Client: My target is an XRE family transcriptional regulator from Dickeya: MQTEEQRRAFGQRLKALRNQQRRTQKDIAARIGVQLSQYNKYESGMHIPPADKLIQLSELFSTTIDHLLRGSHDELAPISNTRLMERFKALAQCLPEEQETVIKLIDAVVVKHRVESAMRPIDQEKDN

My starting antibody Fv is: VH: QVQLVQSGAEVKKPGASVKVSCKGSGYTFTRYDIHWVRQAPGQRLEWIGEIDTYYGATRYNQKFKGRVTLTVDISASTAYMELSSLRSEDTAVYYCARNEYSPEYDFIWGQGTLVTVSS VL: DVVMTQSPLSLPVTPGEPASISCRSSQSFVDPDVEVEVNWYLQKPGQSPQLLIYGDSNRYSGVPDRFSGSGSGTDFTLKISRVEAEDVGVYYCMQDIIIPATFGQGTKVEIK

This is the structural model for those sequences.
């Protein structure tokens, strides 16, 4: 996180994650134990949080420190829905056949969504 | 012990530029942001901008759009504010202040620099 | 910009009596879900401002306990439980959460 552009992108990711949880900057600052003014500087890209605060933010937003610092550079995005994340964690302890059943359900819901929202360039439409 | 010492008073004509210095001593310069604030005679305090002394990141009051530049010289423990295209309404005392938010909010001001813009 | 409005603008006081200064913040259109906190400064005649209270209610190091701050939402208050002669000057509320940072008009406290 050395360039101004990289720091601004970090701050924008924090803001997006906070807005997805519908929380104020004051609430996040209190939860990680920093002054509101300091948290505001994280979201603006003026400052990068120290390691202990990065850990706390990653846990609070249910994402990785790598995603916070570098963003999504693969096709997987962090899951921001806390209820959904908790279910996936619980699912990891279930039997493989139970996990496969849920995977098939997820696939069906995602395919339905894509069909309903599809733009129609023939060669770009994908079943996932 | 902790001090912010600013450069001396300046008299400028309209259209000129001014560069005010702010030297920090008695502390680790790169651990604190530097803010710039001005106070015109009889007016409230007005925030100009801030600079992170480690990364050089800046935030500016858009009122000064394109006229203000904040810089630092880490080796000299000195911050600079340059204001260009001066007008008579830029006559004010200009303050620098250092600021840290963690672990404790800490905001310490320099002595001020009078800049007078007159024809 | 967030406008900080102080009341009163002039506050003559008798030493030993309490004083109270109000500050109200306007609503931000840019970040309506960002709440501000207020800092309080005292500017004595001929001096730079000095910090008294930060984050609504935290006393800065070395500030006497007769100074207290409170507030929530858009309404903030500085109280001096017993005014002393050394407390004269102009008091400013300030927010530095929503850029640009902004100051109130100032409240001039003087001995009557």
């Amino acid at each position: 996180m050395q360039t101004e552009e990289q720091r601004r992108a970090f701050g924008q990711r924090l803001k997006a994650l906070r807005n997805q949880q519908r929380r104020t900057q004051k609430d996040i600052a209190a939860r990680i134990g920093v002054q509101l003014s300091q948290y505001n500087k994280y979201e603006s890209g003026m400052h990068i949080p120290p390691a202990d605060k990065l850990i706390q933010l990653s846990e609070l937003f249910s994402t990785t420190i790598d995603h916070l610092l570098r963003g999504s550079h693969d096709e997987l995005a962090p899951i921001s829905n806390t209820r959904l994340m908790e279910r996936f964690k619980a699912l990891a302890q279930c039997l493989p056949e139970e996990q496969e059943t849920v995977i098939k359900l997820i696939d069906a819901v995602v395919v339905k969504h894509r069909v309903e929202s599809a733009m129609r360039p023939i060669d770009q439409e994908k079943d996932n | 012990q902790v001090q912010l010492v600013q450069s001396g008073a300046e008299v400028k004509k309209p259209g000129a530029s001014v560069k005010v210095s702010c030297k920090g001593s008695g502390y680790t310069f790169t651990r604190y942001d530097i803010h710039w604030v001005r106070q015109a005679p009889g007016q409230r305090l007005e925030w100009i901008g801030e600079i992170d002394t480690y990364y050089g990141a800046t935030r500016y009051n858009q009122k000064f759009k394109g006229r203000v530049t904040l810089t630092v010289d880490i080796s000299a423990s000195t911050a600079y504010m340059e204001l260009s295209s001066l007008r008579s309404e830029d006559t004010a005392v200009y303050y620098c202040a250092r600021n840290e938010y963690s672990p404790e909010y800490d905001f310490i001001w320099g002595q001020g620099t009078l800049v007078t813009v007159s024809s | 910009d967030v406008v900080m409005t102080q009341s009163p603008l002039s506050l003559p006081v008798t030493p030993g009596e309490p004083a109270s200064i109000s500050c109200r913040s306007s609503q931000s259109f840019v970040d309506p879900d960002v709440e501000v906190e207020v800092n309080w400064y005292l500017q004595k005649p001929g001096q730079s401002p000095q910090l008294l209270i930060y984050g609504d209610s935290n006393r800065y190091s070395g500030v006497p306990d007769r100074f207290s701050g409170s507030g929530s939402g858009t309404d903030f208050t500085l109280k001096i439980s017993r005014v002393e002669a050394e407390d004269v000057g102009v008091y400013y509320c300030m927010q530095d959460i929503i850029i640009p940072a902004t100051f109130g008009q100032g409240t001039k406290v003087e001995i009557k």

What does the site look like?

Consultant: It is largely helical and rich in basic residues. I mark antibody residues HC or LC, numbered sequentially along each chain; target residues have no prefix. HC D33 and HC E50 form salt bridges with K41, while neighboring HC residues meet M46 and H47. Acidic residues in the first LC loop pair with K15, R18 and K26, and LC I97 rests against L36 and S37. All structures and outcomes here are computed predictions, unverified by measurement.

Client: HC R59 hydrogen-bonds to N40 and lies against S44 and M46; LC V34 touches Q25. With HC R59W + LC V34I, is the complex more or less stable?

Consultant: Far less stable, in the prediction. The mutant has no reliable modelled placement, so its contacts are unknown. Bulky tryptophan may fit poorly where arginine supplies a polar bond, but neither edit is isolated.

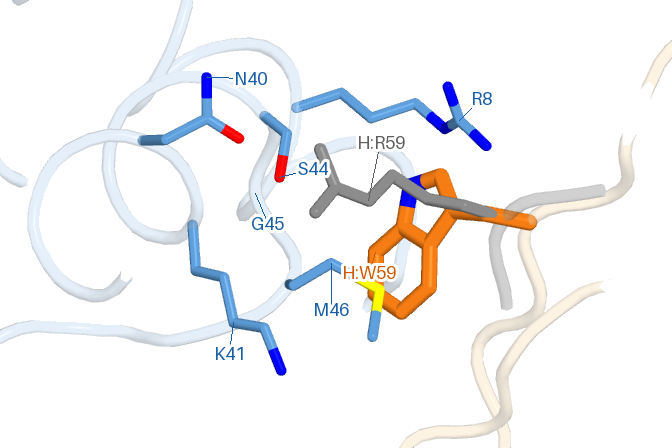
HC R59W overlaid on the baseline pose near R8, N40, K41, S44, G45 and M46, with the old side chain gray, the new orange and target residues blue. Here and below, any dashes link polar atoms that lie close in one sampled model; the text follows the consensus of the predictions, so the two can differ.

Client: HC D52 hydrogen-bonds to H47, and HC Y105 grazes S37. Would HC D52E + HC Y105D compromise the hold?

Consultant: Unlikely; the predicted hold stays about the same. HC E52 only brushes M46 and H47, HC D105 has no lasting contact, and HC A57 leaves M46. Those contacts seem dispensable here, but the baseline stays.

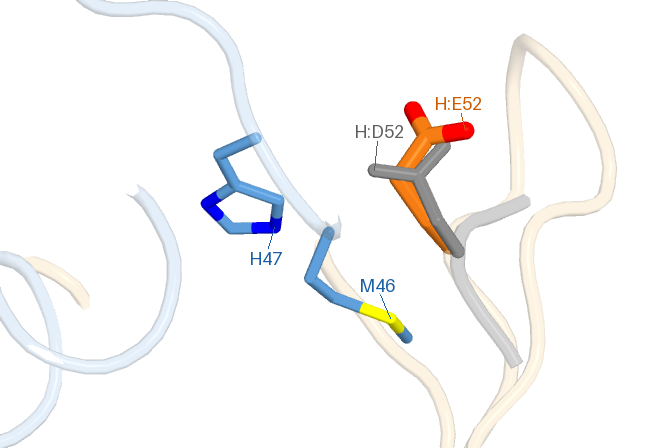
HC D52E beside M46 and H47.

Client: HC N99 just reaches K41. Is HC N99Q a gain, a loss or neutral for binding?

Consultant: Neutral, as modelled. The longer amide hydrogen-bonds to K41, perhaps adding little to a lysine that already has partners. The edit is not kept.

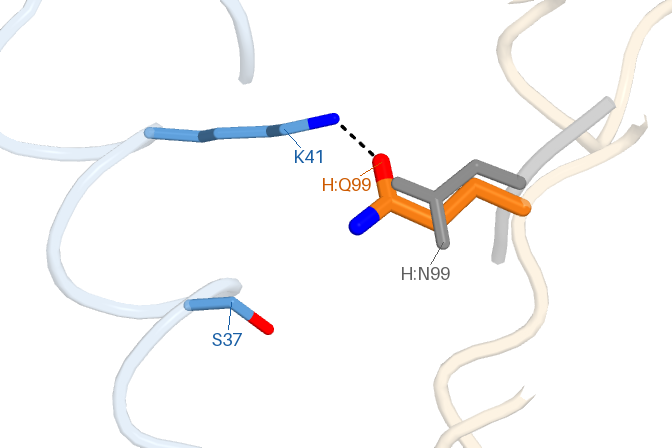
HC N99Q with S37 and K41.

Client: HC R59 meets N40, S44 and M46, while framework residue LC Y54 skims Q35. How stable is the complex with HC R59K + LC Y54H?

Consultant: It is predicted to be less stable. Lysine keeps only M46, which HC A57 no longer touches, and LC H54 still skims Q35. Arginine's broad tip probably spans this patch better, though the histidine may share the blame.

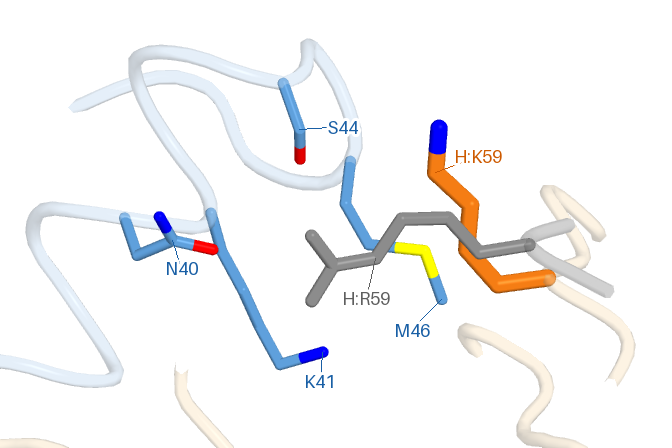
HC R59K among N40, K41, S44 and M46.

Client: LC I97 lies on L36 and S37, its backbone bonding to N40. Would LC I97H + LC Y54H, the latter again near Q35, loosen the hold?

Consultant: Yes, that is the expectation. LC H97 keeps those contacts, LC H54 leaves Q35, LC E35 gains T24, and LC E37 forms a salt bridge with K26. The contacts do not explain the decline.

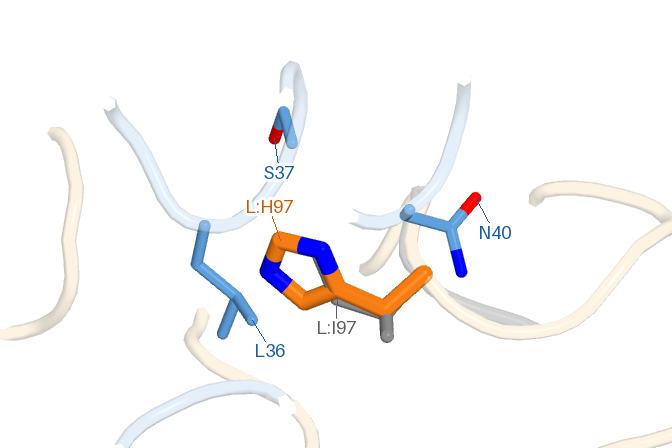
LC I97H near L36, S37 and N40, with the baseline overlaid on the mutant's pose.

Client: HC P103 has no consistent contact, and LC I97 sits as before. How would you label HC P103E + LC I97L?

Consultant: Neutral for predicted binding, so neither is kept. HC E103 grazes Q35, and leucine retains isoleucine's contacts while also leaning on N40. LC E37 pairs with K26, but HC R59 loses its N40 bond, so the changes may cancel.

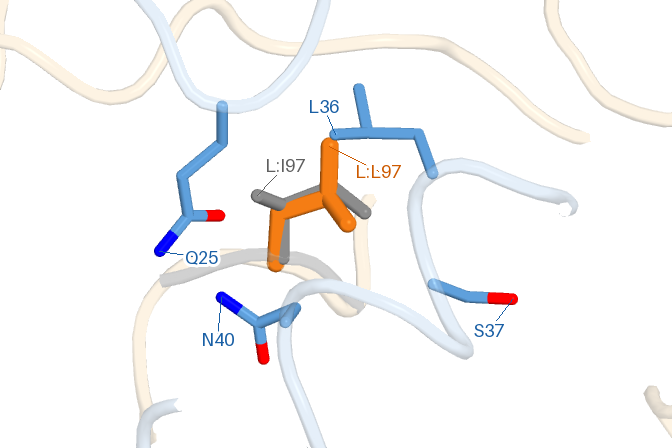
LC I97L with Q25, L36, S37 and N40.

Client: HC Y101, in the third HC loop, lies against Q38 and K41 and hydrogen-bonds to K41. Does HC Y101N make the complex more or less stable?

Consultant: More stable, by prediction, and this mutant becomes the baseline. Asparagine nestles against S37, Q38 and K41 and hydrogen-bonds to S37. A compact amide probably suits this polar helix surface better than a large ring.

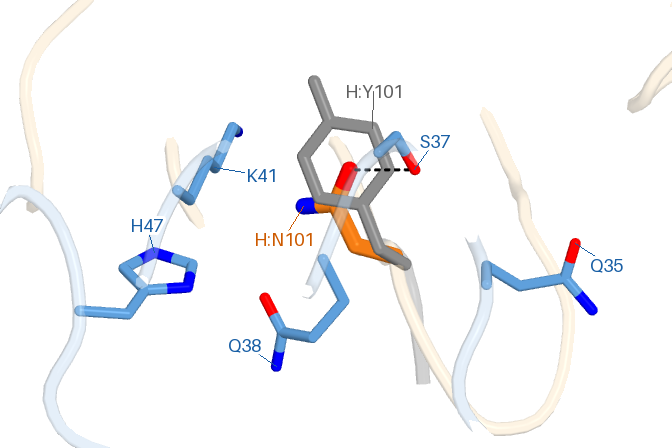
HC Y101N among Q35, S37, Q38, K41 and H47.

Client: HC N99 now hydrogen-bonds to K41, and LC D33 has a salt bridge with R18. Would HC N99E + LC D33K compromise the hold?

Consultant: Unlikely; the hold is expected to tighten, and both edits carry forward. HC E99 forms a salt bridge with K41, although HC N101 slips off that lysine. LC K33 lies along R23 and T24 and bonds backbone to backbone with Q25, while LC D31 takes over R18. Better charge pairing, better loop seating or both could be responsible.

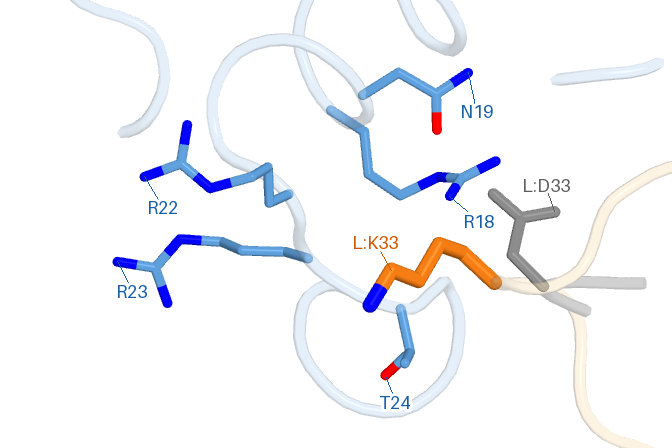
LC D33K beside R18, N19, R22, R23 and T24.

Client: HC H35 lightly touches K41, as HC Y105 does Q35 and S37. Is HC H35Q + HC Y105N a gain, a loss or neutral?

Consultant: A large predicted loss. HC Q35 still grazes K41, but HC N105 has no lasting contact. HC N101 loses its S37 bond and Q38 contact, and LC K33 leaves R23, though LC Y54 settles on the target's Q35. Either original ring may help support the third HC loop.

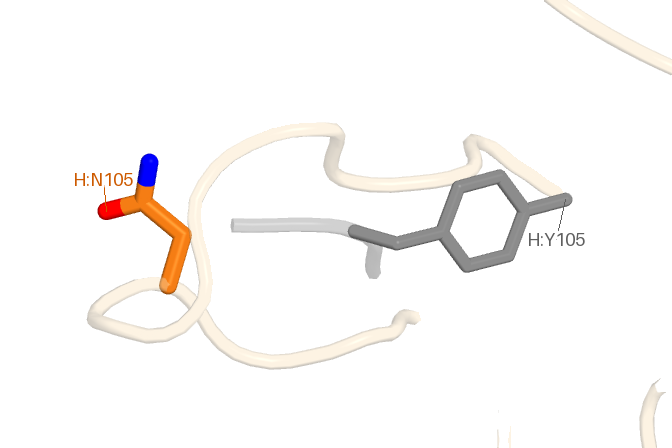
HC Y105N, with the baseline overlaid on the mutant's pose and no target residue near enough to draw.

Client: What does HC Y105E alone do to stability, replacing that ring beside Q35 and S37?

Consultant: The modelled complex is less stable. Glutamate gains a hydrogen bond to S37, and LC Y54 again meets Q35, so added contacts are no guarantee. The ring may matter in this baseline, although the earlier mutant with aspartate here does without it.

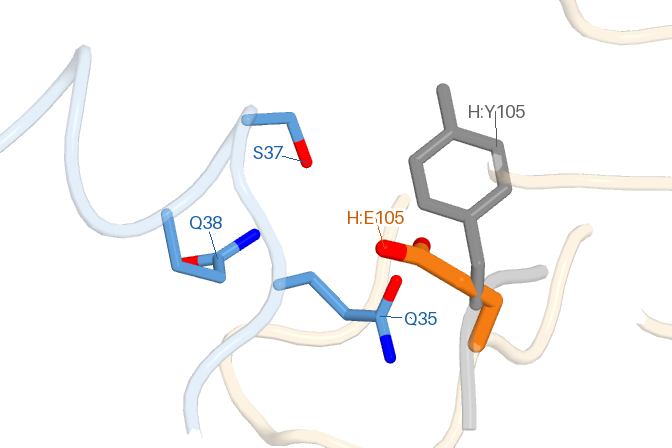
HC Y105E near Q35, S37 and Q38.

Client: LC F29 makes no regular target contact, and LC D96 brushes S37. Would LC F29H + LC D96E weaken the hold?

Consultant: Unlikely; the predicted hold tightens, and both join the baseline. LC H29 stays out of contact, and LC E96 only brushes S37 and N40. Elsewhere, HC N101 hydrogen-bonds to K41 and HC S102 to the Q35 backbone, while LC D31 loses its salt bridges with K15 and R18. The benefit looks indirect, perhaps through loop positioning, and cannot be assigned to either edit.

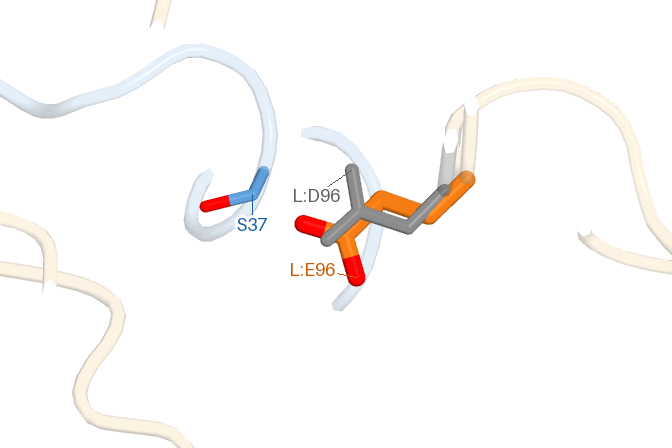
LC D96E beside S37.

Client: HC A57 touches M46; LC K33 now lines R22, R23 and T24 and bonds to the Q25 backbone. Is the complex more or less stable with HC A57N + LC K33E?

Consultant: Less stable, as computed. HC N57 adds hydrogen bonds to R7 and the G45 and M46 backbones. LC E33 keeps T24 and Q25 but loses both arginines, and the bonds from HC D52 to H47 and HC S102 to Q35 disappear. Those losses may outweigh the additions.

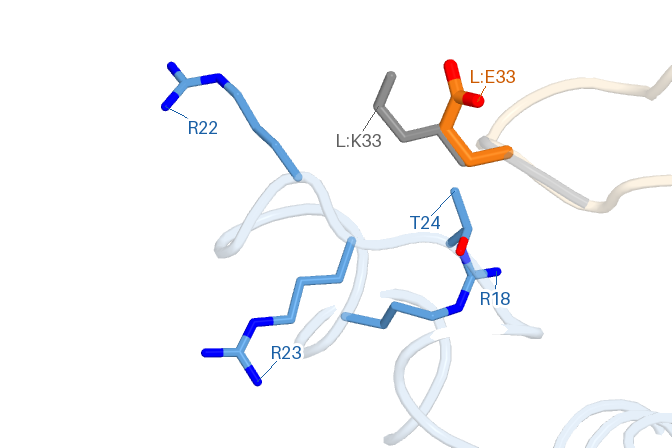
LC K33E with R18, R22, R23 and T24.

Client: HC I51 has only a glancing contact with M46. Gain, loss or neutral for HC I51M?

Consultant: Neutral in the prediction, and not kept. Methionine hardly reaches M46 either, so the target probably sees little difference.

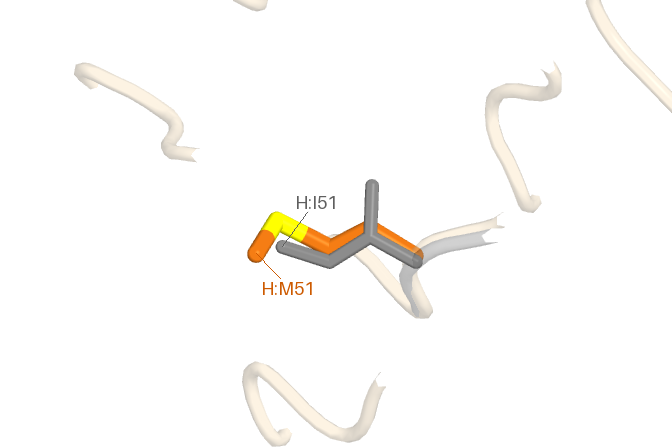
HC I51M, with no target residue near enough to draw.

Client: LC K33 runs along R22 to Q25, and LC I97 covers L36, S37 and N40. Would LC K33D + LC I97V compromise the hold?

Consultant: Yes, the predicted hold weakens. Salt bridges return between LC D33 and R18 and between LC D31 and K15, and the Q25 bond survives. However, the contacts along R22 to T24 go, valine misses S37, HC S102 leaves Q35 and Q38, and LC P32 leaves K15. Close fit may matter more here than charge pairing, though the edits are not separated.

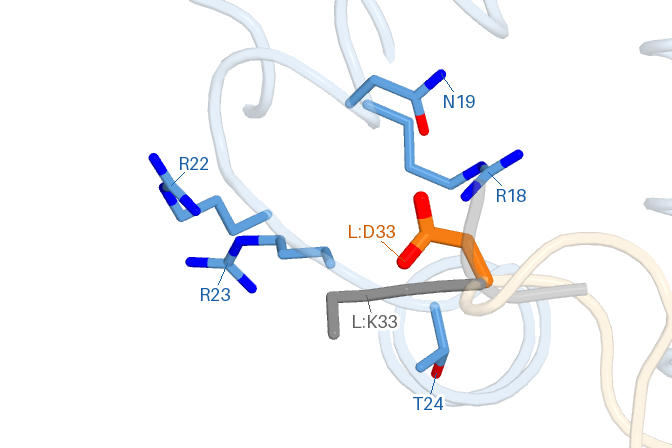
LC K33D near R18, N19, R22, R23 and T24.

Client: Which design is best overall?

Consultant: The one carrying HC N99E + HC Y101N + LC F29H + LC D33K + LC D96E, predicted to be far better than the start, with a confidently modelled interface: VH: QVQLVQSGAEVKKPGASVKVSCKGSGYTFTRYDIHWVRQAPGQRLEWIGEIDTYYGATRYNQKFKGRVTLTVDISASTAYMELSSLRSEDTAVYYCAREENSPEYDFIWGQGTLVTVSS VL: DVVMTQSPLSLPVTPGEPASISCRSSQSHVDPKVEVEVNWYLQKPGQSPQLLIYGDSNRYSGVPDRFSGSGSGTDFTLKISRVEAEDVGVYYCMQEIIIPATFGQGTKVEIK

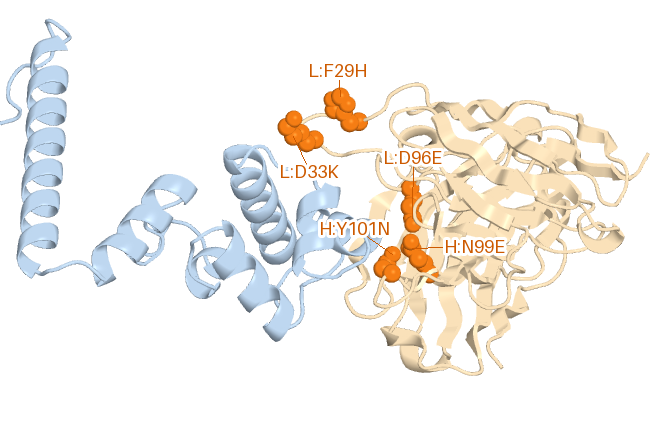
The final complex, with the target pale blue, the binder pale orange and side chains that differ from the start as orange spheres.

Client: What does this target want from a binder?

Consultant: The predictions favor acids at HC 33, 50 and 99 around K41, and a compact amide at HC 101 against S37 and Q38, the only improvement traced to a single edit. On evidence from paired edits, they also favor arginine at HC 59 across N40, S44 and M46, isoleucine or leucine at LC 97, and lysine at LC 33 along R22 to T24. LC H29 and LC E96 together seem to help indirectly.

They argue against replacing HC Y105 in the improved loop, and against mutants that put an acid back at LC 33. Although the site is basic, an extra salt bridge or hydrogen bond appears to offer little when the surrounding fit suffers.